The target is a nucleotidyltransferase domain-containing protein from Chitiniphilus.

Target sequence: MSMEISNTWRRNELKVKLESLSDRGYQERVWVEGIMPHGVVHDDFDLAVHFIFDDTDLADDIQSCIGEFLFNQYEVDCVALVVKSIDVVFDRYGINRSDGFYIKTPEWDDVVFYAGKALSKLNELDEK

Starting nanobody (VHH), numbered sequentially along the chain: EVQLVESGGGLVQAGGSLRLSCVASGIEFETHYFAWYRQPPGNERDWVATILGGSIFYADSVKGRFTVSRDNAKNTLYLQMNSLEPEDTATYYCWDIRSDIWGQGTLVTVSS

Predicted starting complex, target first:
């Protein structure tokens, strides 16, 4: 059990992805309407997908992220539900839909909810 | 209102077995995700196991000895604990991750 992480940059990137996944207004404004925040060249759902499924082990072996950019199993349990909620959306609708399509599905409510919950837990542990 | 109630704890000799139950109310049990944690006396909560739908994950210290199962008809999560060791002594909690609700715990004491 480690109270330290080796990759603070990746942890910060995770928090940014969780914030965007938990914010419907941001998703509509940025992902659907293309109105980027100041200083941001581009953002969409696909960047979160690549971070979770391709760039990190969050989807393939989330336990291995402990010590790298997650502190403990408590964080793993919270983040794993974000991954699971996205899997449910992809299992039902496929992976080739627009961002506007995904965010309007009933199953997207769980993505938003679990992303917010996971972000809150990461923030809580960062303050300890 | 979401409530989780653990039961089945008690005193058991090393090598023995116990089955813990966690009964949930106020939720649609089938759509929720759960974990078992334990808190040894004077220590922090330790992860035991997590059930995510059909996938179940165990801490290395309990693999092969503990089994999680669920009975959706009874809104109940189970933890079967076999080959108990004194190091398994703890208060055991179930956690509904979706609602962020914990049970009040059930004490397991494993004597040598």
């Amino acid at each position: 059990m480690s109270m330290e992480i080796s990759n603070t940059w990746r942890r910060n990137e995770l928090k940014v992805k969780l914030e965007s996944l938990s914010d419907r207004g941001y998703q509509e404004r940025v992902w659907v309407e293309g109105i980027m925040p100041h200083g941001v060249v581009h953002d969409d759902f696909d960047l979160a997908v690549h971070f979770i499924f391709d760039d990190t082990d969050l989807a393939d072996d989330i336990q291995s992220c402990i010590g790298e950019f997650l502190f403990n199993q408590y964080e793993v349990d919270c983040v794993a539900l974000v991954v699971k909620s996205i899997d449910v959306v992809f299992d039902r609708y496929g992976i080739n839909r627009s961002d506007g399509f995904y965010i309007k599905t009933p199953e997207w409510d769980d993505v938003v909810f679990y992303a917010g919950k996971a972000l809150s837990k990461l923030n809580e542990l960062d303050e300890k | 209102e979401v409530q989780l109630v653990e039961s089945g704890g008690g005193l058991v000799q090393a090598g023995g077995s116990l089955r813990l139950s966690c009964v949930a109310s106020g939720i649609e049990f089938e759509t929720h995700y759960f974990a078992w944690y334990r808190q040894p006396p004077g220590n922090e909560r330790d992860w035991v196991a997590t059930i995510l739908g059909g996938s179940i994950f165990y801490a290395d210290s309990v693999k092969g000895r503990f089994t999680v199962s669920r009975d959706n008809a009874k809104n109940t999560l189970y933890l079967q604990m076999n080959s108990l060791e004194p190091e398994d002594t703890a208060t055991y909690y179930c956690w509904d991750i979706r609602s962020d609700i914990w049970g009040q715990g059930t004490l397991v004491t494993v004597s040598s």

No experiment stands behind the structures or binding outcomes described here; all are computed predictions.

The first candidate carried p.Leu52His in CDR2 and was a far poorer predicted binder than its parent, the starting nanobody. Leu52 had packed against the target's Leu81, whereas the histidine variant could not be placed on the target with confidence. A rigid, polar ring may have been ill suited to this aliphatic neighbor. The edit was discarded.

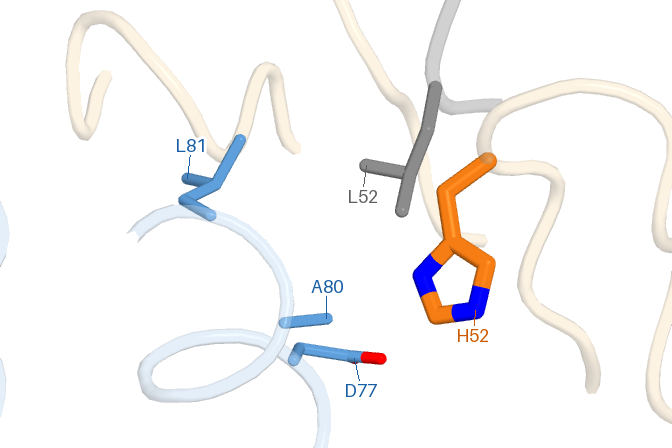
The p.Leu52His site near target Asp77, Ala80 and Leu81, with the old side chain in gray, the new one in orange and target residues in blue. These views use one predicted model apiece and draw its polar contacts as dashes; the text goes by what most predictions agree on, which may be fewer bonds.

The CDR3 edit p.Arg98Ile was predicted to be strongly deleterious and was also dropped. Arg98 had formed a salt bridge with the target's Asp110, lain against Phe113 and Tyr114, and hydrogen-bonded to Tyr114. Isoleucine offers neither charge nor a side-chain hydrogen-bond donor, which probably explains why no reliable binding mode emerged.

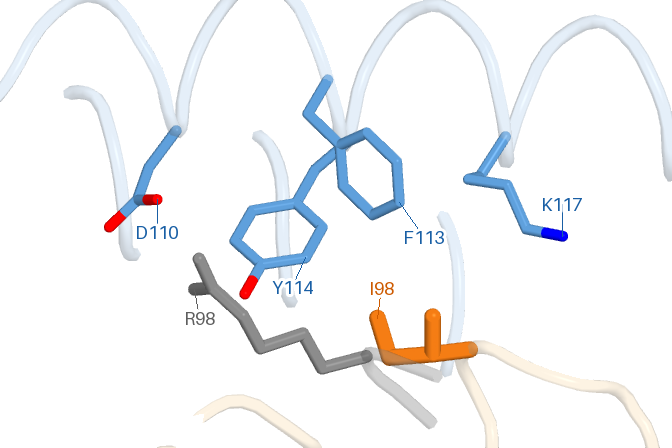
The p.Arg98Ile site with target Asp110, Phe113, Tyr114 and Lys117.

With p.Asp100Tyr, also in CDR3, the candidate was far inferior by the score, and the parent stood. Asp100 had been paired with the target's Lys117 in a salt bridge. The tyrosine variant's placement was uncertain, so the effect of losing the charge could not be separated from that of adding a bulky ring.

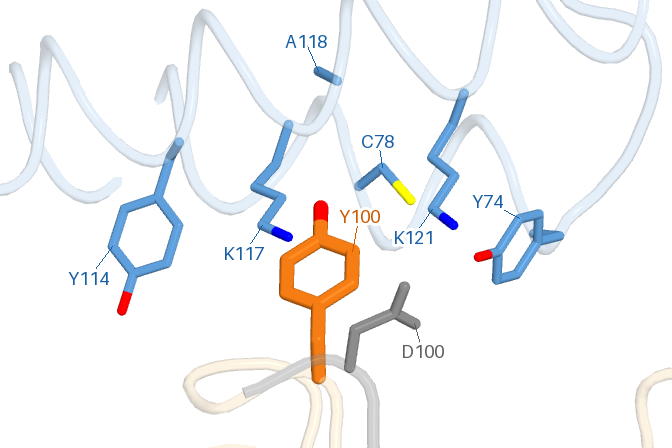
The p.Asp100Tyr site with target Tyr74, Cys78, Tyr114, Lys117, Ala118 and Lys121.

In CDR1, p.Tyr33Leu gave a much poorer predicted binder and was not kept. The ring of Tyr33 had rested on the target's Leu81 and Lys84. Leucine is hydrophobic but shorter and lacks a flat face, and the absence of a dependable model suggested that hydrophobicity alone was insufficient here.

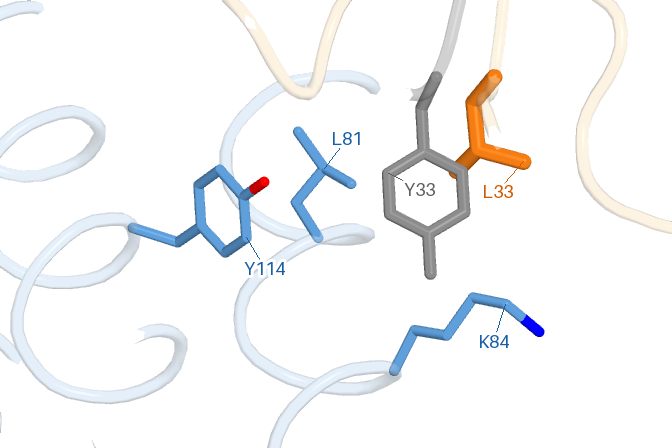
The p.Tyr33Leu site with target Leu81, Lys84 and Tyr114.

The CDR3 edit p.Ile97Ala was predicted to be highly deleterious, leaving the parent unchanged. Ile97 had packed against the target's Asp77 and Leu81. Trimming it to a methyl group presumably left a gap in the interface, although the resulting complex was too uncertain to show one.

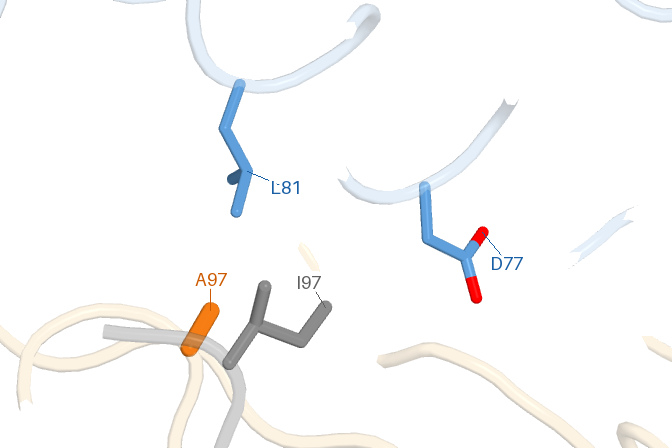
The p.Ile97Ala site with target Asp77 and Leu81.

A candidate bearing p.Arg98Trp was far inferior by the score and was set aside. No trustworthy arrangement of the two proteins was found. Tryptophan could in principle lie against the target's Phe113 and Tyr114 as arginine had, but, like isoleucine, it could not supply a positive charge to Asp110.

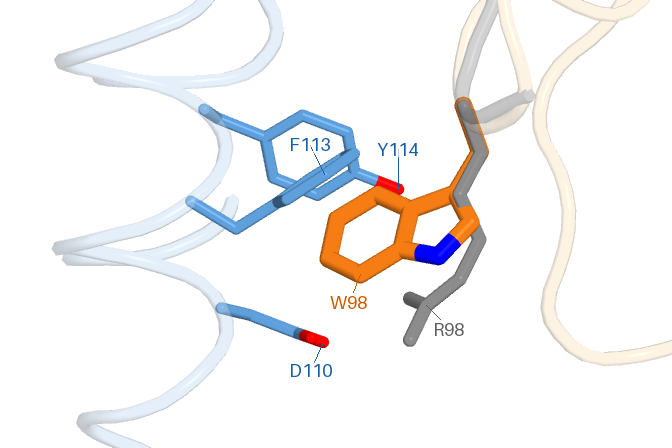
The p.Arg98Trp variant laid onto the earlier design's pose, with target Asp110, Phe113 and Tyr114.

The edit p.Tyr33Gln produced a poorer predicted binder and was rejected. Its orientation on the target was unresolved, so nothing could be seen to replace the packing of Tyr33 on target Leu81 and Lys84. With both a polar and an aliphatic substitute falling short, the broad aromatic ring seemed to be the useful feature.

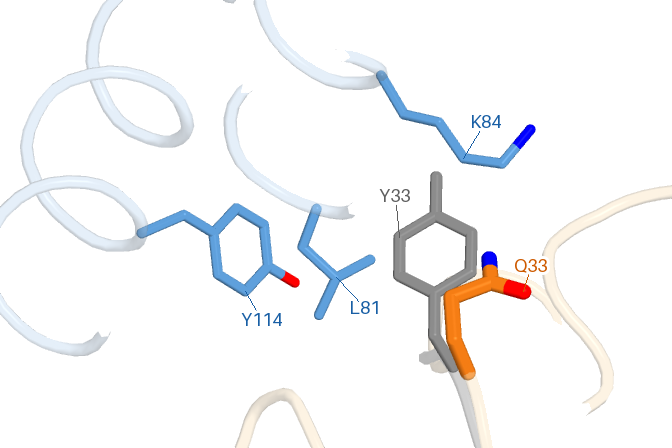
The p.Tyr33Gln site with target Leu81, Lys84 and Tyr114.

The CDR2 edit p.Phe57Arg was predicted to be strongly beneficial. Phe57 had made no consistent contact with the target. Arg57 packed against the target's Ile62, hydrogen-bonded to Gln63 and formed a salt bridge with Asp77, a residue already hydrogen-bonded by the binder's Tyr37 and Thr50. A long, flexible side chain with a charged tip apparently reached partners that phenylalanine could not use. This candidate became the parent.

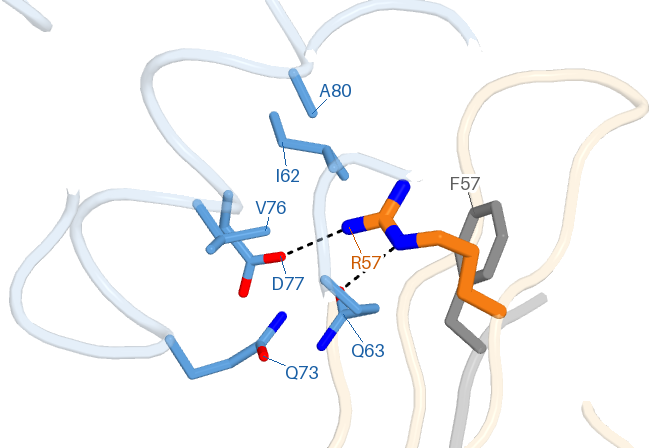
The p.Phe57Arg site with target Ile62, Gln63, Gln73, Val76, Asp77 and Ala80.

Made on that new parent, p.Arg57Asp was inferior by the score. The contacts with target Ile62, Gln63 and Asp77 disappeared, and Asp57 formed no lasting ones of its own. Aspartate was probably too short to reach, and its negative charge would be unwelcome near Asp77. Arginine was retained.

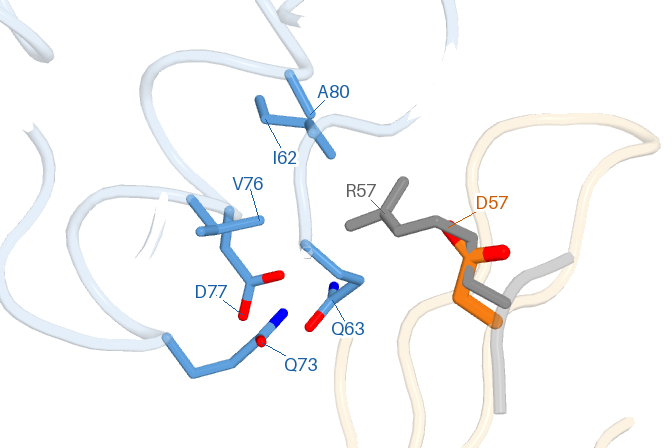
The p.Arg57Asp site with target Ile62, Gln63, Gln73, Val76, Asp77 and Ala80.

The edit p.Leu52Val was predicted to be neutral and was not adopted. In this parent, Leu52 packed against the target's Ala80 and Leu81, whereas Val52 touched Leu81 and Lys84. The smaller side chain seemed to exchange one patch of the target helix for another at little net cost.

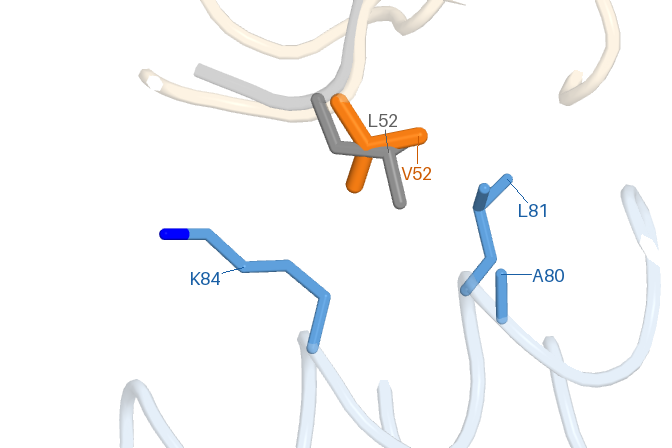
The p.Leu52Val site with target Ala80, Leu81 and Lys84.

With p.Ile97Phe, the candidate was a poorer predicted binder, so isoleucine stayed. Phe97 still packed against the target's Asp77 and Leu81, but the binder's Trp95 lost its contact with Asp77. The larger ring may have disturbed its neighbor. Together with the alanine result, this suggested a space suited to a medium-sized side chain.

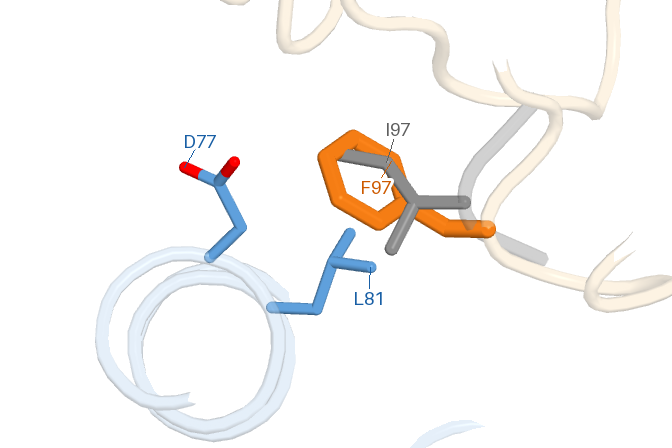
The p.Ile97Phe site with target Asp77 and Leu81.

The edit p.Arg98Trp, now made on the Arg57 parent, was again far inferior by the score and was discarded. This time the contacts could be examined. Trp98 lay against the target's Phe113 and Tyr114 and made a backbone hydrogen bond to Lys117, but the salt bridge to Asp110 and the hydrogen bond to Tyr114 were gone. Elsewhere, the binder's Tyr37 gained a hydrogen bond to the backbone of target Gln73, and its Tyr33 lost contact with Lys84. Aromatic packing evidently could not make up for arginine's polar interactions.

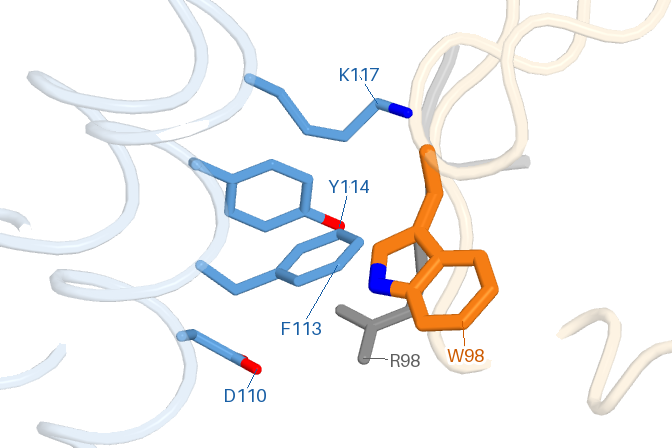
The p.Arg98Trp site with target Asp110, Phe113, Tyr114 and Lys117.

In CDR1, p.Thr31Ser left the candidate about level with the parent by the score, and it was not carried forward. Both threonine and serine only grazed the target's Tyr114, so removing a methyl group at this peripheral position probably had little to disturb.

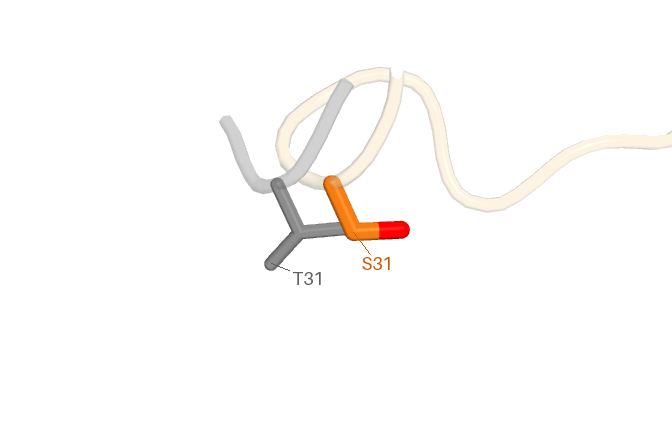
The p.Thr31Ser site, with no target residue close enough to be drawn.

Another CDR1 edit, p.Ala35Leu, was predicted to be severely deleterious and was dropped. Ala35 had made only glancing contact with the target's Asp77. Leu35 packed against it, but the binder's Thr50 and Trp95 both ceased to do so. The added bulk probably crowded a well-arranged site, and it put a nonpolar group against a carboxylate. Gaining a contact at the edited position thus did not guarantee a better interface.

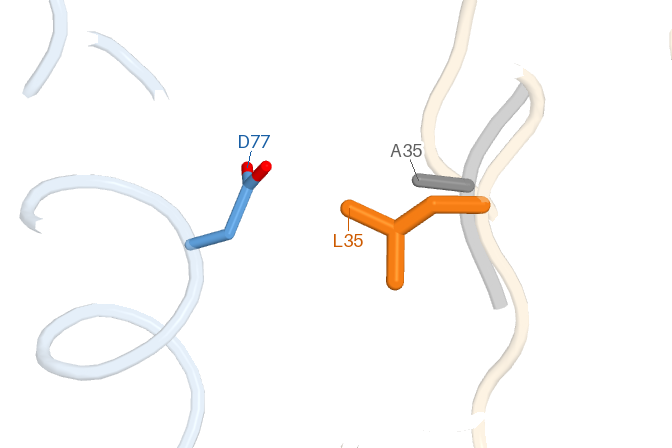
The p.Ala35Leu site with target Asp77.

The candidate with p.Arg57Thr was a poorer predicted binder, and the parent was kept. Thr57 maintained none of arginine's contacts with target Ile62, Gln63 and Asp77. Because threonine is uncharged, this result suggested that aspartate's shortcoming had involved insufficient reach and not simply repulsion.

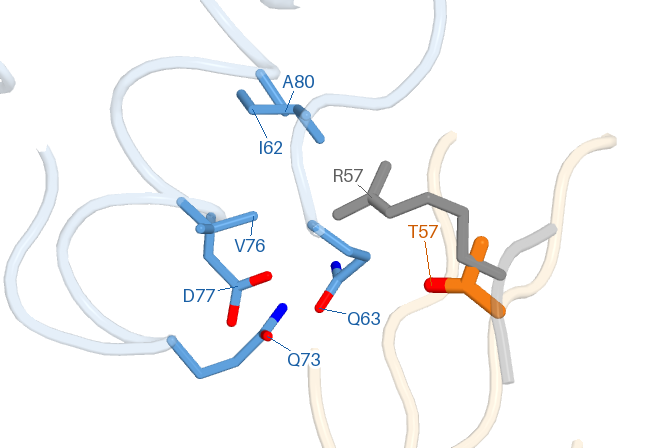
The p.Arg57Thr site with target Ile62, Gln63, Gln73, Val76, Asp77 and Ala80.

The edit p.Arg57Trp was predicted to be neutral. Trp57 gave up the salt bridge to target Asp77 and the hydrogen bond to Gln63, but packed against Ile62, Gln63 and Val76. The binder's Asp100 gained a salt bridge to Lys121, while its Tyr33 lost contact with Tyr114, and its Tyr37 lost both packing on Tyr74 and a hydrogen bond to Asp77. A positive charge therefore seemed dispensable if the side chain was large enough to engage the target another way. With no clear gain, Arg57 remained.

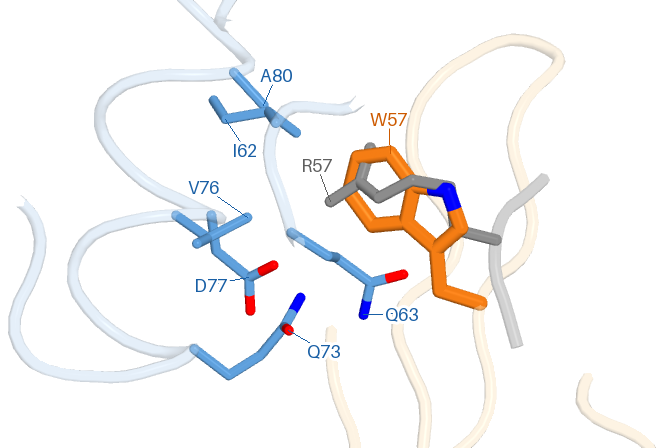
The p.Arg57Trp site with target Ile62, Gln63, Gln73, Val76, Asp77 and Ala80.

With p.Leu52Gln, the candidate was comparable to the parent by the score and did not replace it. Gln52 kept the packing on target Leu81 and exchanged packing on Ala80 for a hydrogen bond to that residue's backbone. Polarity itself was thus tolerated. Histidine's poor showing may have reflected its rigid shape, or the absence of Arg57 from the parent in which it was tried.

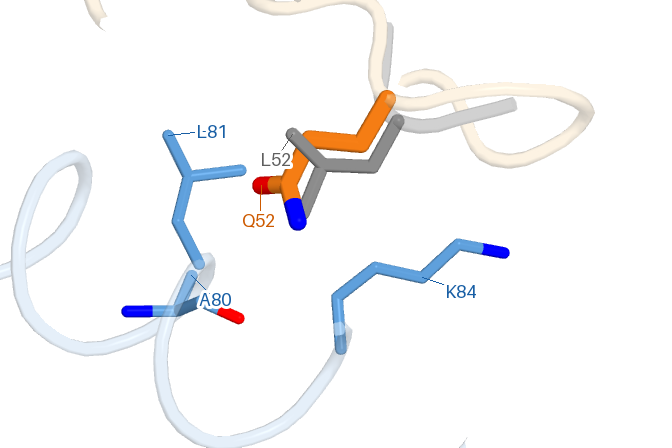
The p.Leu52Gln site with target Ala80, Leu81 and Lys84.

The edit p.Leu52Ile yielded a better predicted binder and was carried forward. Ile52 packed against the target's Leu81 and Lys84, where leucine had touched Ala80 and Leu81. Valine had reached the same pair without benefit, so the contacts alone did not explain the gain. Isoleucine shares valine's branching near the backbone, and its extra carbon may have filled the space more closely.

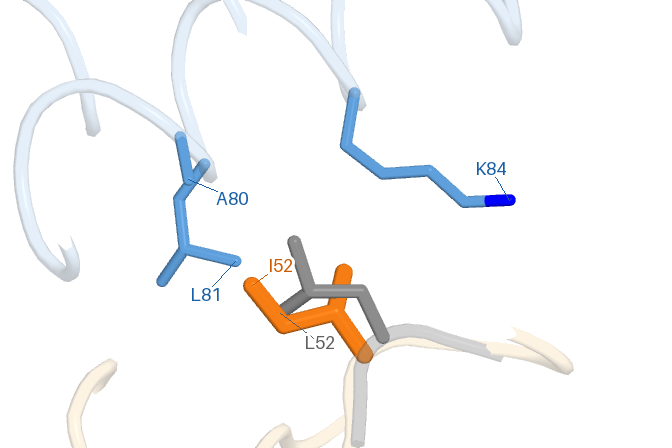
The p.Leu52Ile site with target Ala80, Leu81 and Lys84.

The best design overall combined p.Phe57Arg with p.Leu52Ile. It was a far better predicted binder than the starting nanobody, and its interface was modelled with confidence.

Final sequence: EVQLVESGGGLVQAGGSLRLSCVASGIEFETHYFAWYRQPPGNERDWVATIIGGSIRYADSVKGRFTVSRDNAKNTLYLQMNSLEPEDTATYYCWDIRSDIWGQGTLVTVSS

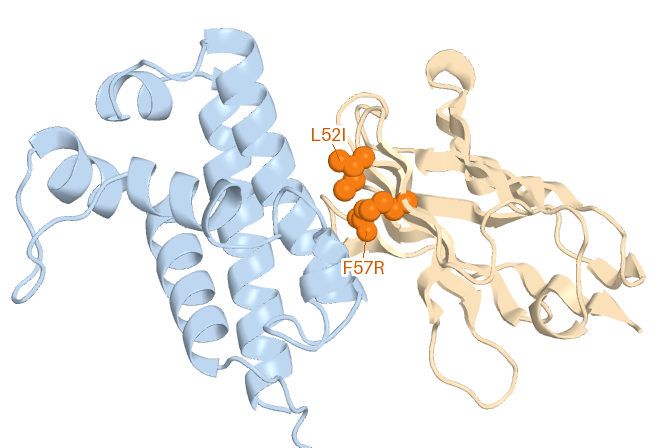
The whole final complex, with the target in pale blue, the binder in pale orange and the side chains that differ from the start as orange spheres.

Taken together, the predictions favored a binder that surrounded Asp77 on the target's helical surface with polar partners and close packing. The binder's Tyr37 and Thr50 supplied hydrogen bonds, Arg57 a salt bridge, and Trp95 and Ile97 the packing. Position 57, which also engaged target Gln63, called for reach: arginine was favored and tryptophan was comparable, while phenylalanine, aspartate and threonine were poorer.

Against the target's Leu81, the predictions favored an aromatic ring at binder position 33 and isoleucine at both 52 and 97, although 52 also tolerated leucine, valine and glutamine. Position 98 called for arginine, which could pair with target Asp110 while lying against Phe113 and Tyr114. Aspartate was preferred to tyrosine at 100, though its salt bridge to Lys117 was not among the final model's contacts. The binder's Tyr37, Trp47, Trp95 and Trp102 covered the target's Gln63, Gln73 and Tyr74 between them, but neither they nor Thr50 were varied, so their importance was inferred from contacts alone.

The changes the predictions disfavored were added bulk at binder position 35, shrinking or enlarging Ile97, histidine at 52, short side chains at 57, and removal of the ring at 33 or the positive charge at 98.